# Designing a minibinder against a bacterial DUF4382 domain-containing protein

Target sequence: MRYLTLLLLACAGVAAAACGNSTGLQAFRTNVVDTVSLYALSGTLVSKPSGYAILNGPVRTEQVVSFDFAFDIDTAGRAVFLPTGALKLGQQSGLQISKLAFDSIRIAPTDKYQLDSAVVVQDSSVVLAHSAQVACGNGFLSAFYAKLHILAIDTTSTPNGRRIDFAILADLNCGFRGLEPGLPTQ

Starting binder: DIMKRLKNIRFRAEYLIKNPTPLDYTIERLEEVLEVAEAVPDEGLSEEERALKEEIIKLLKDELAKLKAQ

The two are predicted to dock like this:
């Protein structure tokens, strides 16, 4: 109750840029496409980031409290994304392959995510990701969502190899699932 | 909070031990993780957190000793 009232008062100061949804939450952060690289958990310098946190970007898995997925190249030479359950870390991030083009995805689905198994990716794969559950300002339970487009996979053993490059658009607004560029409406 | 970070450090140590690469590269990677584990301050750790930190350091030092003896 108090948090809903405070959210309504805060939204008055951002009315020109803010966009609300049916929960009464407001969006303050525009969705943008970014290009990132991750390095495999195995066979690369530990100082090179292998994990991704939707809120924070690329991270070294051993330097952070949490992350949402990591990258590796498995023993069959396949590029894989690993949600935290696949790593036995007891978290509830999720990944799935989409059949839709990256630009065609307007809203993140809430189901069909793999929480505890590797997801094999290839060049041009489109991936949907979500974080562990979060409580938003009014107590609404949600997650942060993102869409990814795999741009390149380098399986070589060079110092900058064993790397995956992808475009990512994340919705960093708590309680929102909109995956179009700009300020989400839902 | 710090317990989750220690669990992530343990995950990385165990992952590297289970998934080795060429010997010198594996030694270098394990030494990097050991440095991260040793950098976690002792001040403010619960008894459980302190025990986990010590477990991680012992795991890494034991594996490094084995690899360097080859």
């Amino acid at each position: 109750m108090r948090y809903l009232t405070l959210l309504l008062l805060a939204c008055a100061g951002v009315a020109a840029a803010a966009c609300g949804n049916s929960t009464g939450l407001q969006a303050f952060r525009t969705n943008v496409v970014d290009t990132v690289s991750l390095y495999a958990l195995s066979g690369t310098l530990v100082s090179k980031p292998s994990g991704y946190a939707i809120l924070n970007g690329p991270v070294r898995t051993e330097q952070v409290v949490s992350f949402d997925f990591a990258f590796d190249i498995d023993t069959a030479g396949r590029a894989v994304f690993l949600p935290t359950g696949a790593l036995k870390l007891g978290q509830q991030s999720g990944l799935q392959i989409s059949k839709l083009a990256f630009d065609s995805i307007r809203i993140a689905p809430t189901d069909k995510y793999q929480l505890d198994s590797a997801v094999v990716v290839q060049d041009s794969s489109v991936v949907l990701a979500h974080s562990a559950q979060v409580a938003c300002g009014n107590g609404f339970l949600s997650a942060f969502y993102a869409k990814l487009h795999i741009l390149a996979i380098d399986t070589t053993s060079t110092p900058n190899g064993r790397r995956i490059d992808f475009a990512i658009l994340a919705d960093l607004n708590c309680g929102f699932r909109g995956l179009e560029p700009g300020l989400p409406t839902q | 909070d710090i317990m989750k970070r220690l669990k992530n450090i343990r995950f990385r140590a165990e992952y590297l031990i289970k998934n080795p690469t060429p010997l010198d590269y594996t030694i270098e990677r394990l030494e990097e993780v050991l440095e991260v584990a040793e950098a976690v301050p002792d001040e403010g750790l619960s008894e459980e957190e302190r025990a986990l930190k010590e477990e991680i350091i012992k795991l890494l030092k034991d594996e490094l000793a084995k690899l360097k003896a080859q």

Every structure and binding outcome described here is computed rather than measured.

## The binding faces of helices 1 and 2

Round 1 tries N8H+Y15F on the starting binder, the initial baseline, and is predicted to bind much worse. Binder N8 hydrogen-bonds to the backbone of target V64 and V65, while binder Y15 lies against target L41 and hydrogen-bonds to target D72. Histidine changes the bonding geometry and phenylalanine lacks the hydroxyl, so either swap could be responsible. The variant cannot be placed reliably on the target.

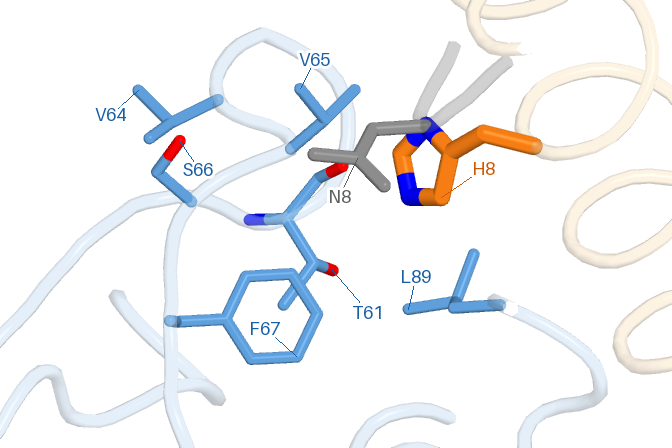
N8H beside target T61, V64, V65 and F67, with the old side chain gray, the new one orange and target residues blue. Each close-up shows one of several predicted models, with close polar atoms joined by dashes; the text goes by what most predictions agree on, which may be fewer bonds.

In round 2, R29W leaves predicted binding about the same. The arginine on helix 2 rests against target L45 and V46, and tryptophan extends that contact to G43 and T44. Covering more of this loop brings no evident benefit, and the baseline keeps R29.

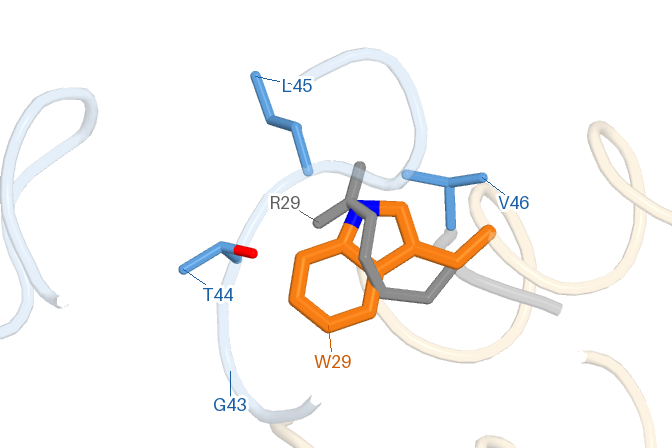
R29W beside target G43, T44, L45 and V46.

Round 3, T21L+V33W, is predicted to weaken binding sharply. Binder T21, in a loop, only grazes target G43, whereas V33 on helix 2 sits against target V46. No dependable bound arrangement emerges. Tryptophan may be too large for the valine's space, but its effect cannot be separated from the leucine's.

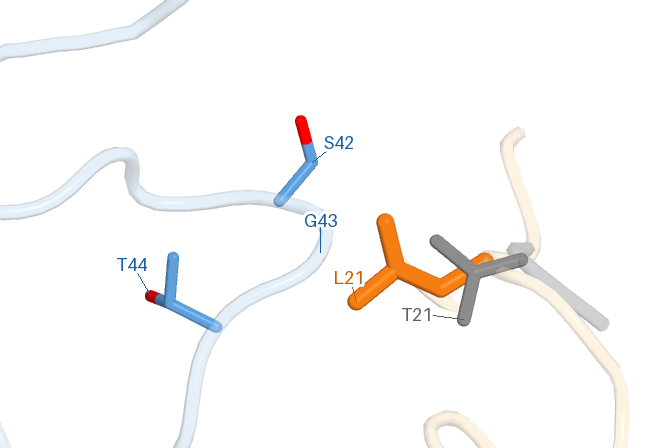
T21L, with the variant laid onto the baseline's pose, near target S42, G43 and T44.

With R12K+V36Y, round 4 is predicted to bind far more weakly. Binder R12 hydrogen-bonds to the backbone of target L41 and forms a salt bridge with target E62, which binder V36 also touches. Lysine keeps the charge but lacks arginine's branched hydrogen-bonding group, and tyrosine adds bulk nearby. Both are plausible costs, though the variant's placement is uncertain.

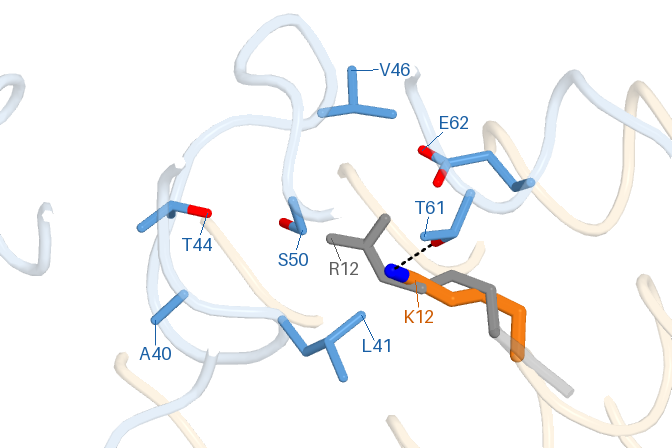
R12K among target L41, T44, V46, T61 and E62.

Round 5 makes the single swap R12V and is predicted to bind much worse, again without a trustworthy pose. A short, nonpolar valine can supply neither the salt bridge to target E62 nor the side-chain hydrogen bond to target L41. This isolates position 12 and suggests that arginine's reach and polar tip matter.

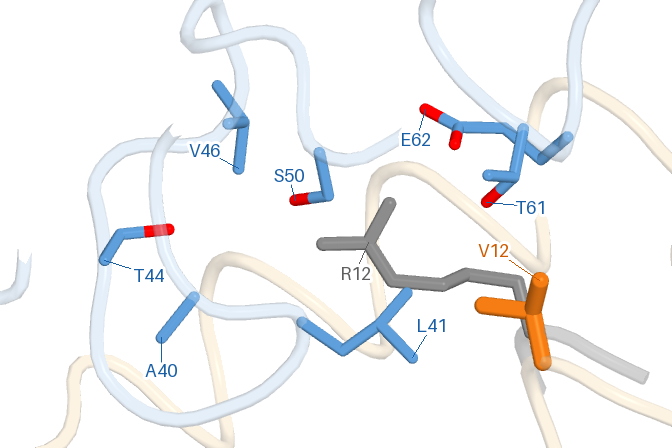
R12V among target L41, T44, V46, T61 and E62.

## The binder's N-terminus beside target V65

D1W+R5N, in round 6, is predicted to weaken binding. Binder D1 touches target V65, and binder R5 lies at the edge of target E62, Q63 and V64. Removing a positive charge near that glutamate could hurt, but the new contacts are too uncertain to explain the result.

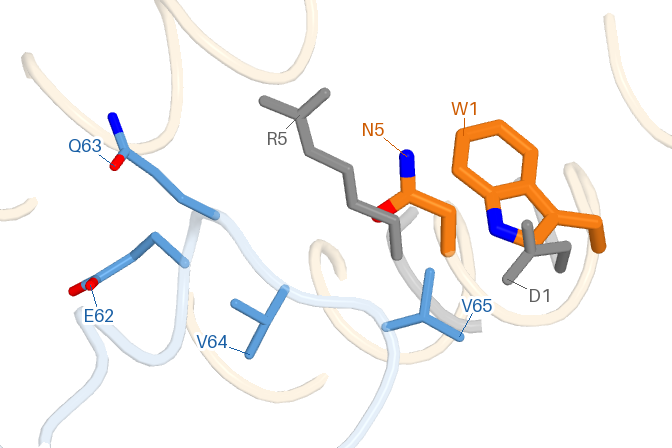
R5N and D1W near target E62, Q63, V64 and V65.

Round 7 introduces K4F, with essentially no change in predicted binding. Lysine and phenylalanine both lean on target V65, so the lysine's hydrocarbon stem may already provide what this spot needs. The starting design remains the baseline.

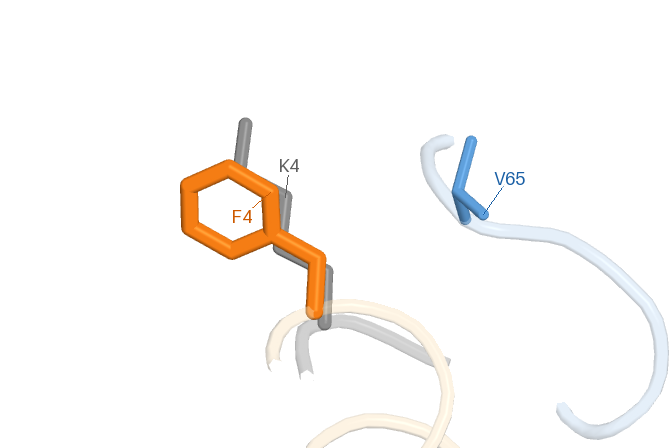
K4F next to target V65.

## The target's leucine patch and its rim

In round 8, F11M is predicted to bind much more tightly and becomes the baseline. The phenylalanine on helix 1 meets target L41, L87 and L89; methionine keeps these and also reaches target T61. Nearby, binder R12 gains a hydrogen bond to the backbone of target T44, binder Y15 meets target L87, and binder L16 meets target S42. The bond from Y15 to target D72 and the contact of R29 with target V46 disappear. A flexible side chain may let this helix settle more favorably than a rigid ring does.

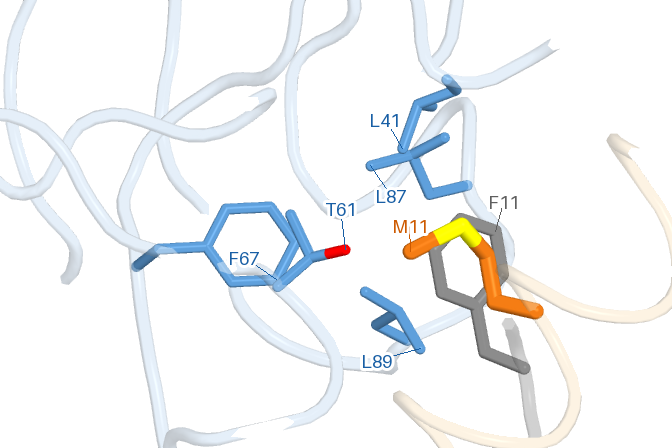
F11M among target L41, T61, F67, L87 and L89.

Round 9, K18E+L64I, is predicted to strengthen binding, and both swaps carry forward. Binder K18 has no lasting target contact, but glutamate forms a salt bridge with target K88. Binder position 64, on helix 3, stays off the interface, so the charge reversal is the likelier cause, although it is not tested alone. Binder R5 also gains a hydrogen bond to target Q63. Binder N8 trades its bonds to the backbone of target T61 and V65 for contact with target F67, and M11 leaves target L41.

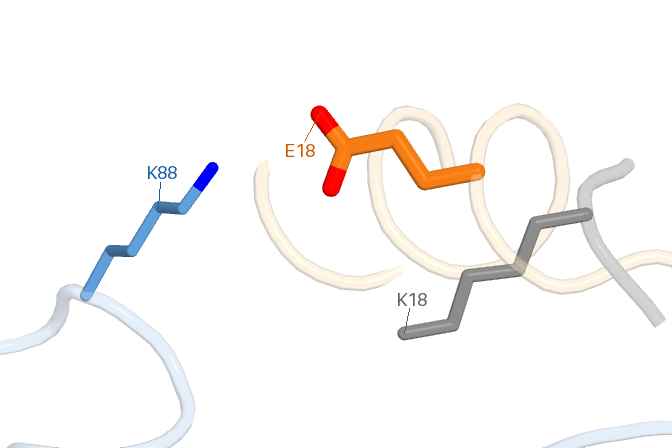
K18E next to target K88.

Predicted binding holds steady with D1P+L23F in round 10, and neither swap is kept. Proline, like the aspartate before it, only brushes target V65. On helix 2, phenylalanine reaches target S157 and R162 where leucine has no stable partner, but this added contact yields no net gain for the pair.

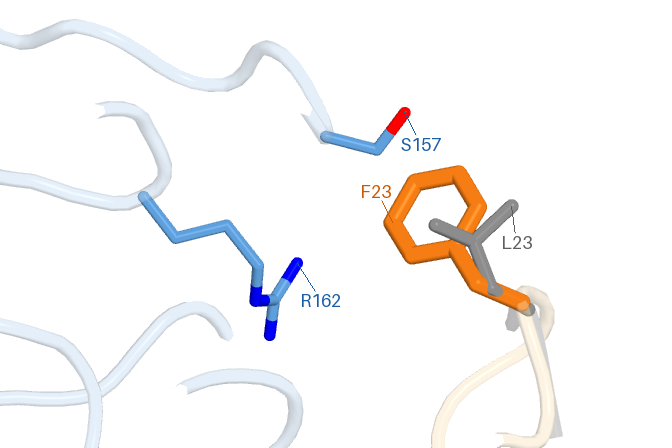
L23F near target S157 and R162.

Round 11 combines M11F+R29A and is predicted to bind about as well as the baseline, which stays unchanged. The restored phenylalanine regains target L41 but gives up target T61 and F67, while alanine loses the arginine's contact with target L45. Binder Y25 picks up that leucine, and binder P22 meets target R162. Given round 8, a loss would be expected; either R29A compensates or methionine's advantage depends on the surrounding sequence.

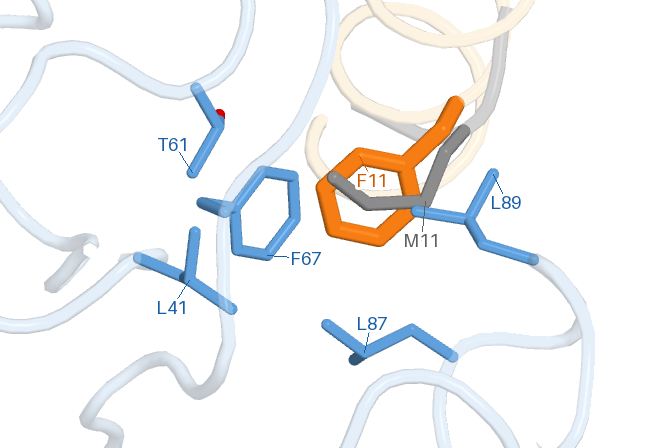
M11F among target L41, T61, F67, L87 and L89.

## Around target V46, T61 and E62

K4V+V36H is predicted to bind far worse in round 12. Binder position 4 still touches target V65. The histidine on helix 2 keeps the valine's contact with target E62 and extends to Q63, while binder R5 loses its hydrogen bonds to both. The larger ring may displace that arginine, though a cost from K4V cannot be excluded.

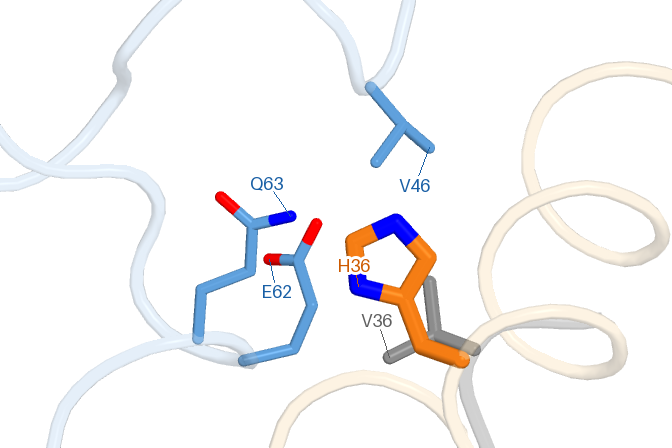
V36H near target V46, E62 and Q63.

Round 13 tests K7L+E32L, which is predicted to weaken binding greatly. Binder position 7 skims target L89 with either side chain. Binder E32 hydrogen-bonds to the backbone of target V46; leucine still touches that valine but cannot make the bond. Binder R5 also loses its bonds to target E62 and Q63. The pattern suggests that nonpolar contact is a poor substitute for the glutamate's polar anchor.

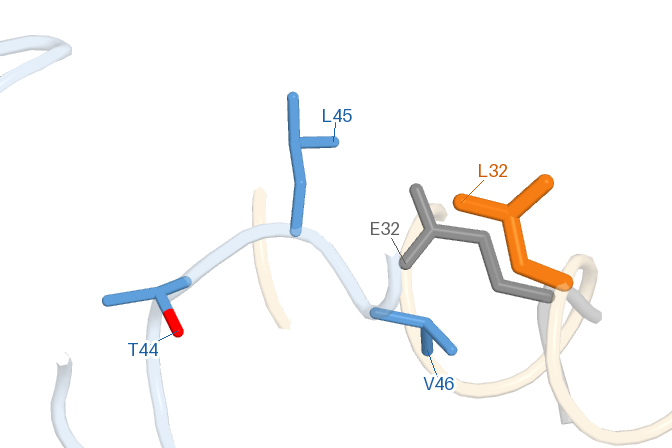
E32L beside target T44, L45 and V46.

In round 14, M11F+L67R is predicted to bind more weakly. Phenylalanine again exchanges target T61 and F67 for L41. Here binder R12 also loses a hydrogen bond to target T61, and binder Y15 comes away from target L82 and L87. Binder position 67, on helix 3, has no persistent target contact before or after. The changes point toward position 11, but round 11 cautions against blaming it alone.

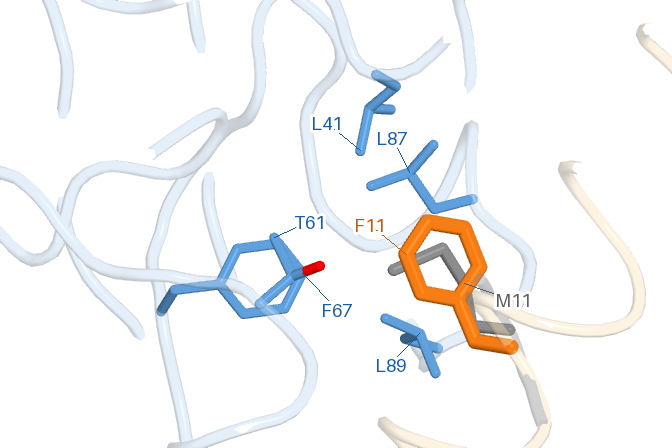
M11F beside target L41, T61, F67, L87 and L89.

Round 15, R5G+E18K, is predicted to bind much more weakly. Binder R5 hydrogen-bonds to target Q63 and the backbone of target E62, whereas glycine makes only glancing contact with target V64 and V65 and may also loosen the helix. Lysine at binder position 18 removes the salt bridge to target K88. Helix 1 thus loses polar contacts at both ends, and each swap's share is unknown.

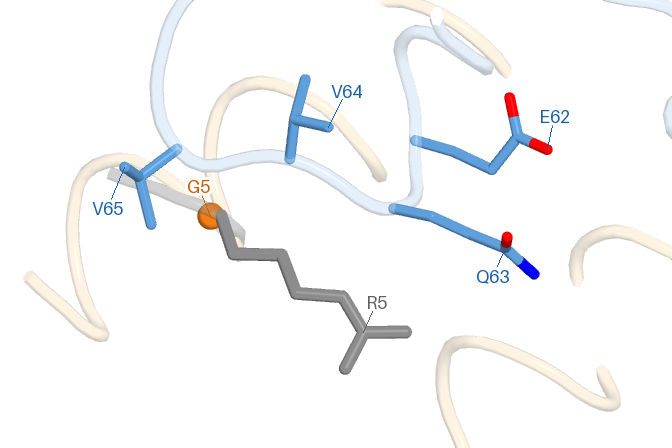
R5G near target E62, Q63, V64 and V65.

The round 16 pair, K7R+L16H, is predicted to weaken binding severely. Arginine at binder position 7 remains at the fringe of target L89. Binder L16 rests on target S42, but histidine leaves it and scarcely reaches target L41 and V46, while neighboring Y15 loses target L82. Since K7R is conservative, a poor fit of the polar ring is the more likely explanation. The round 9 design remains the baseline.

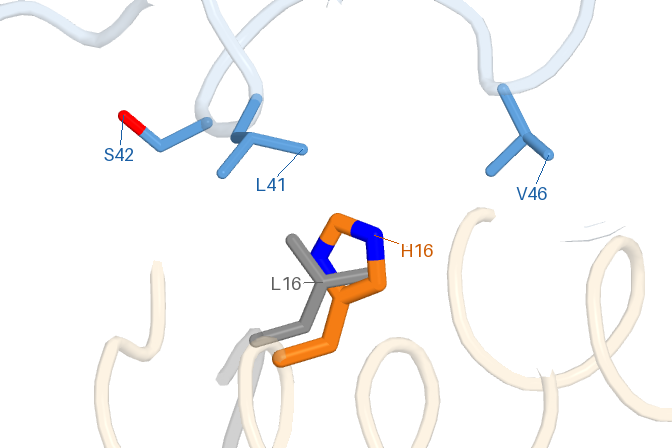
L16H near target L41, S42 and V46.

## The target loops at G43 and V64

Round 17 brings I2M+Y25T, which is predicted to bind better and becomes the baseline. Binder position 2 has no regular target partner with either residue. Binder Y25, which engages the target in the starting design, no longer does so consistently, and the smaller threonine sits against target G43. A compact side chain may suit this loop, though an indirect contribution from I2M remains possible.

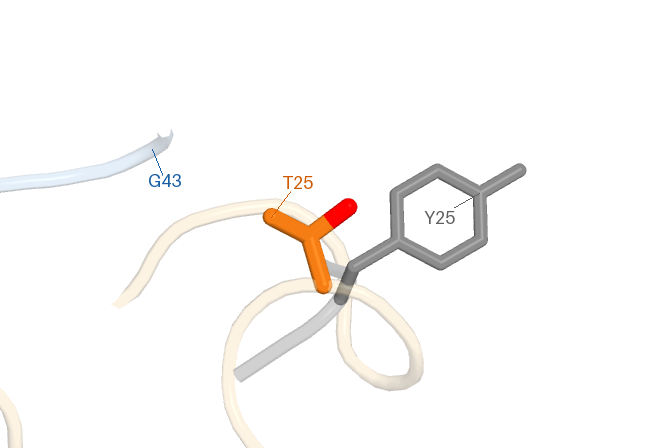
Y25T next to target G43.

With N8L+E32M, round 18 is predicted to bind much worse, and the swaps are dropped. The leucine touches target V64, V65, S66, F67 and L89, and the methionine touches target L45 and V46. Neither side chain can replace the hydrogen bonds from binder N8 and E32 to the backbone of target V64 and V46, respectively. Covering backbone groups without giving them a partner is probably costly, consistent with round 13.

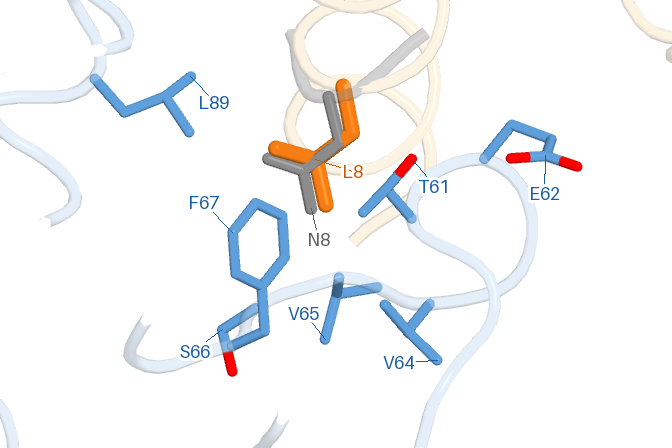
N8L among target V64, V65, S66, F67 and L89.

## The whole interface

The best design is the round 17 baseline, carrying I2M+F11M+K18E+Y25T+L64I. It is predicted to bind far more tightly than the start, with a confidently modelled interface.

Final binder: DMMKRLKNIRMRAEYLIENPTPLDTTIERLEEVLEVAEAVPDEGLSEEERALKEEIIKLLKDEIAKLKAQ

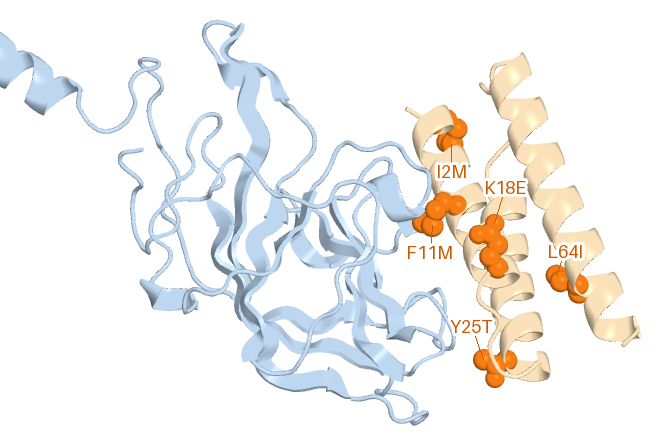
The final complex, with the target pale blue, the binder pale orange and side chains that differ from the start as orange spheres.

## What the target wants from a binder

The predictions favor nonpolar packing held in place by specific polar contacts, several to the target's backbone. On binder helix 1, the clearest case is R12, which links the backbone of target L41 with target T61 and E62. Flexible M11 is favored against target T61, F67, L87 and L89, although its edge over phenylalanine varies with context. Binder Y15 and L16 extend the packing toward target L82 and S42.

Paired swaps give less direct support to the other anchors: long, basic R5 near target E62 and Q63, a small amide at N8 for the backbone of target V64, and acidic E18 facing target K88. On helix 2, the predictions favor E32 for the backbone of target V46, compact T25 by target G43, and small nonpolar side chains at 33 and 36.

Binder positions 4 and 29 tolerate aromatic rings without predicted gain. The changes to avoid, as modelled, are replacing R12, putting bulky rings at 33 or 36 or histidine at 16, and trading the hydrogen-bonding side chains at 8 and 32 for nonpolar ones, even where the replacement touches more of the target.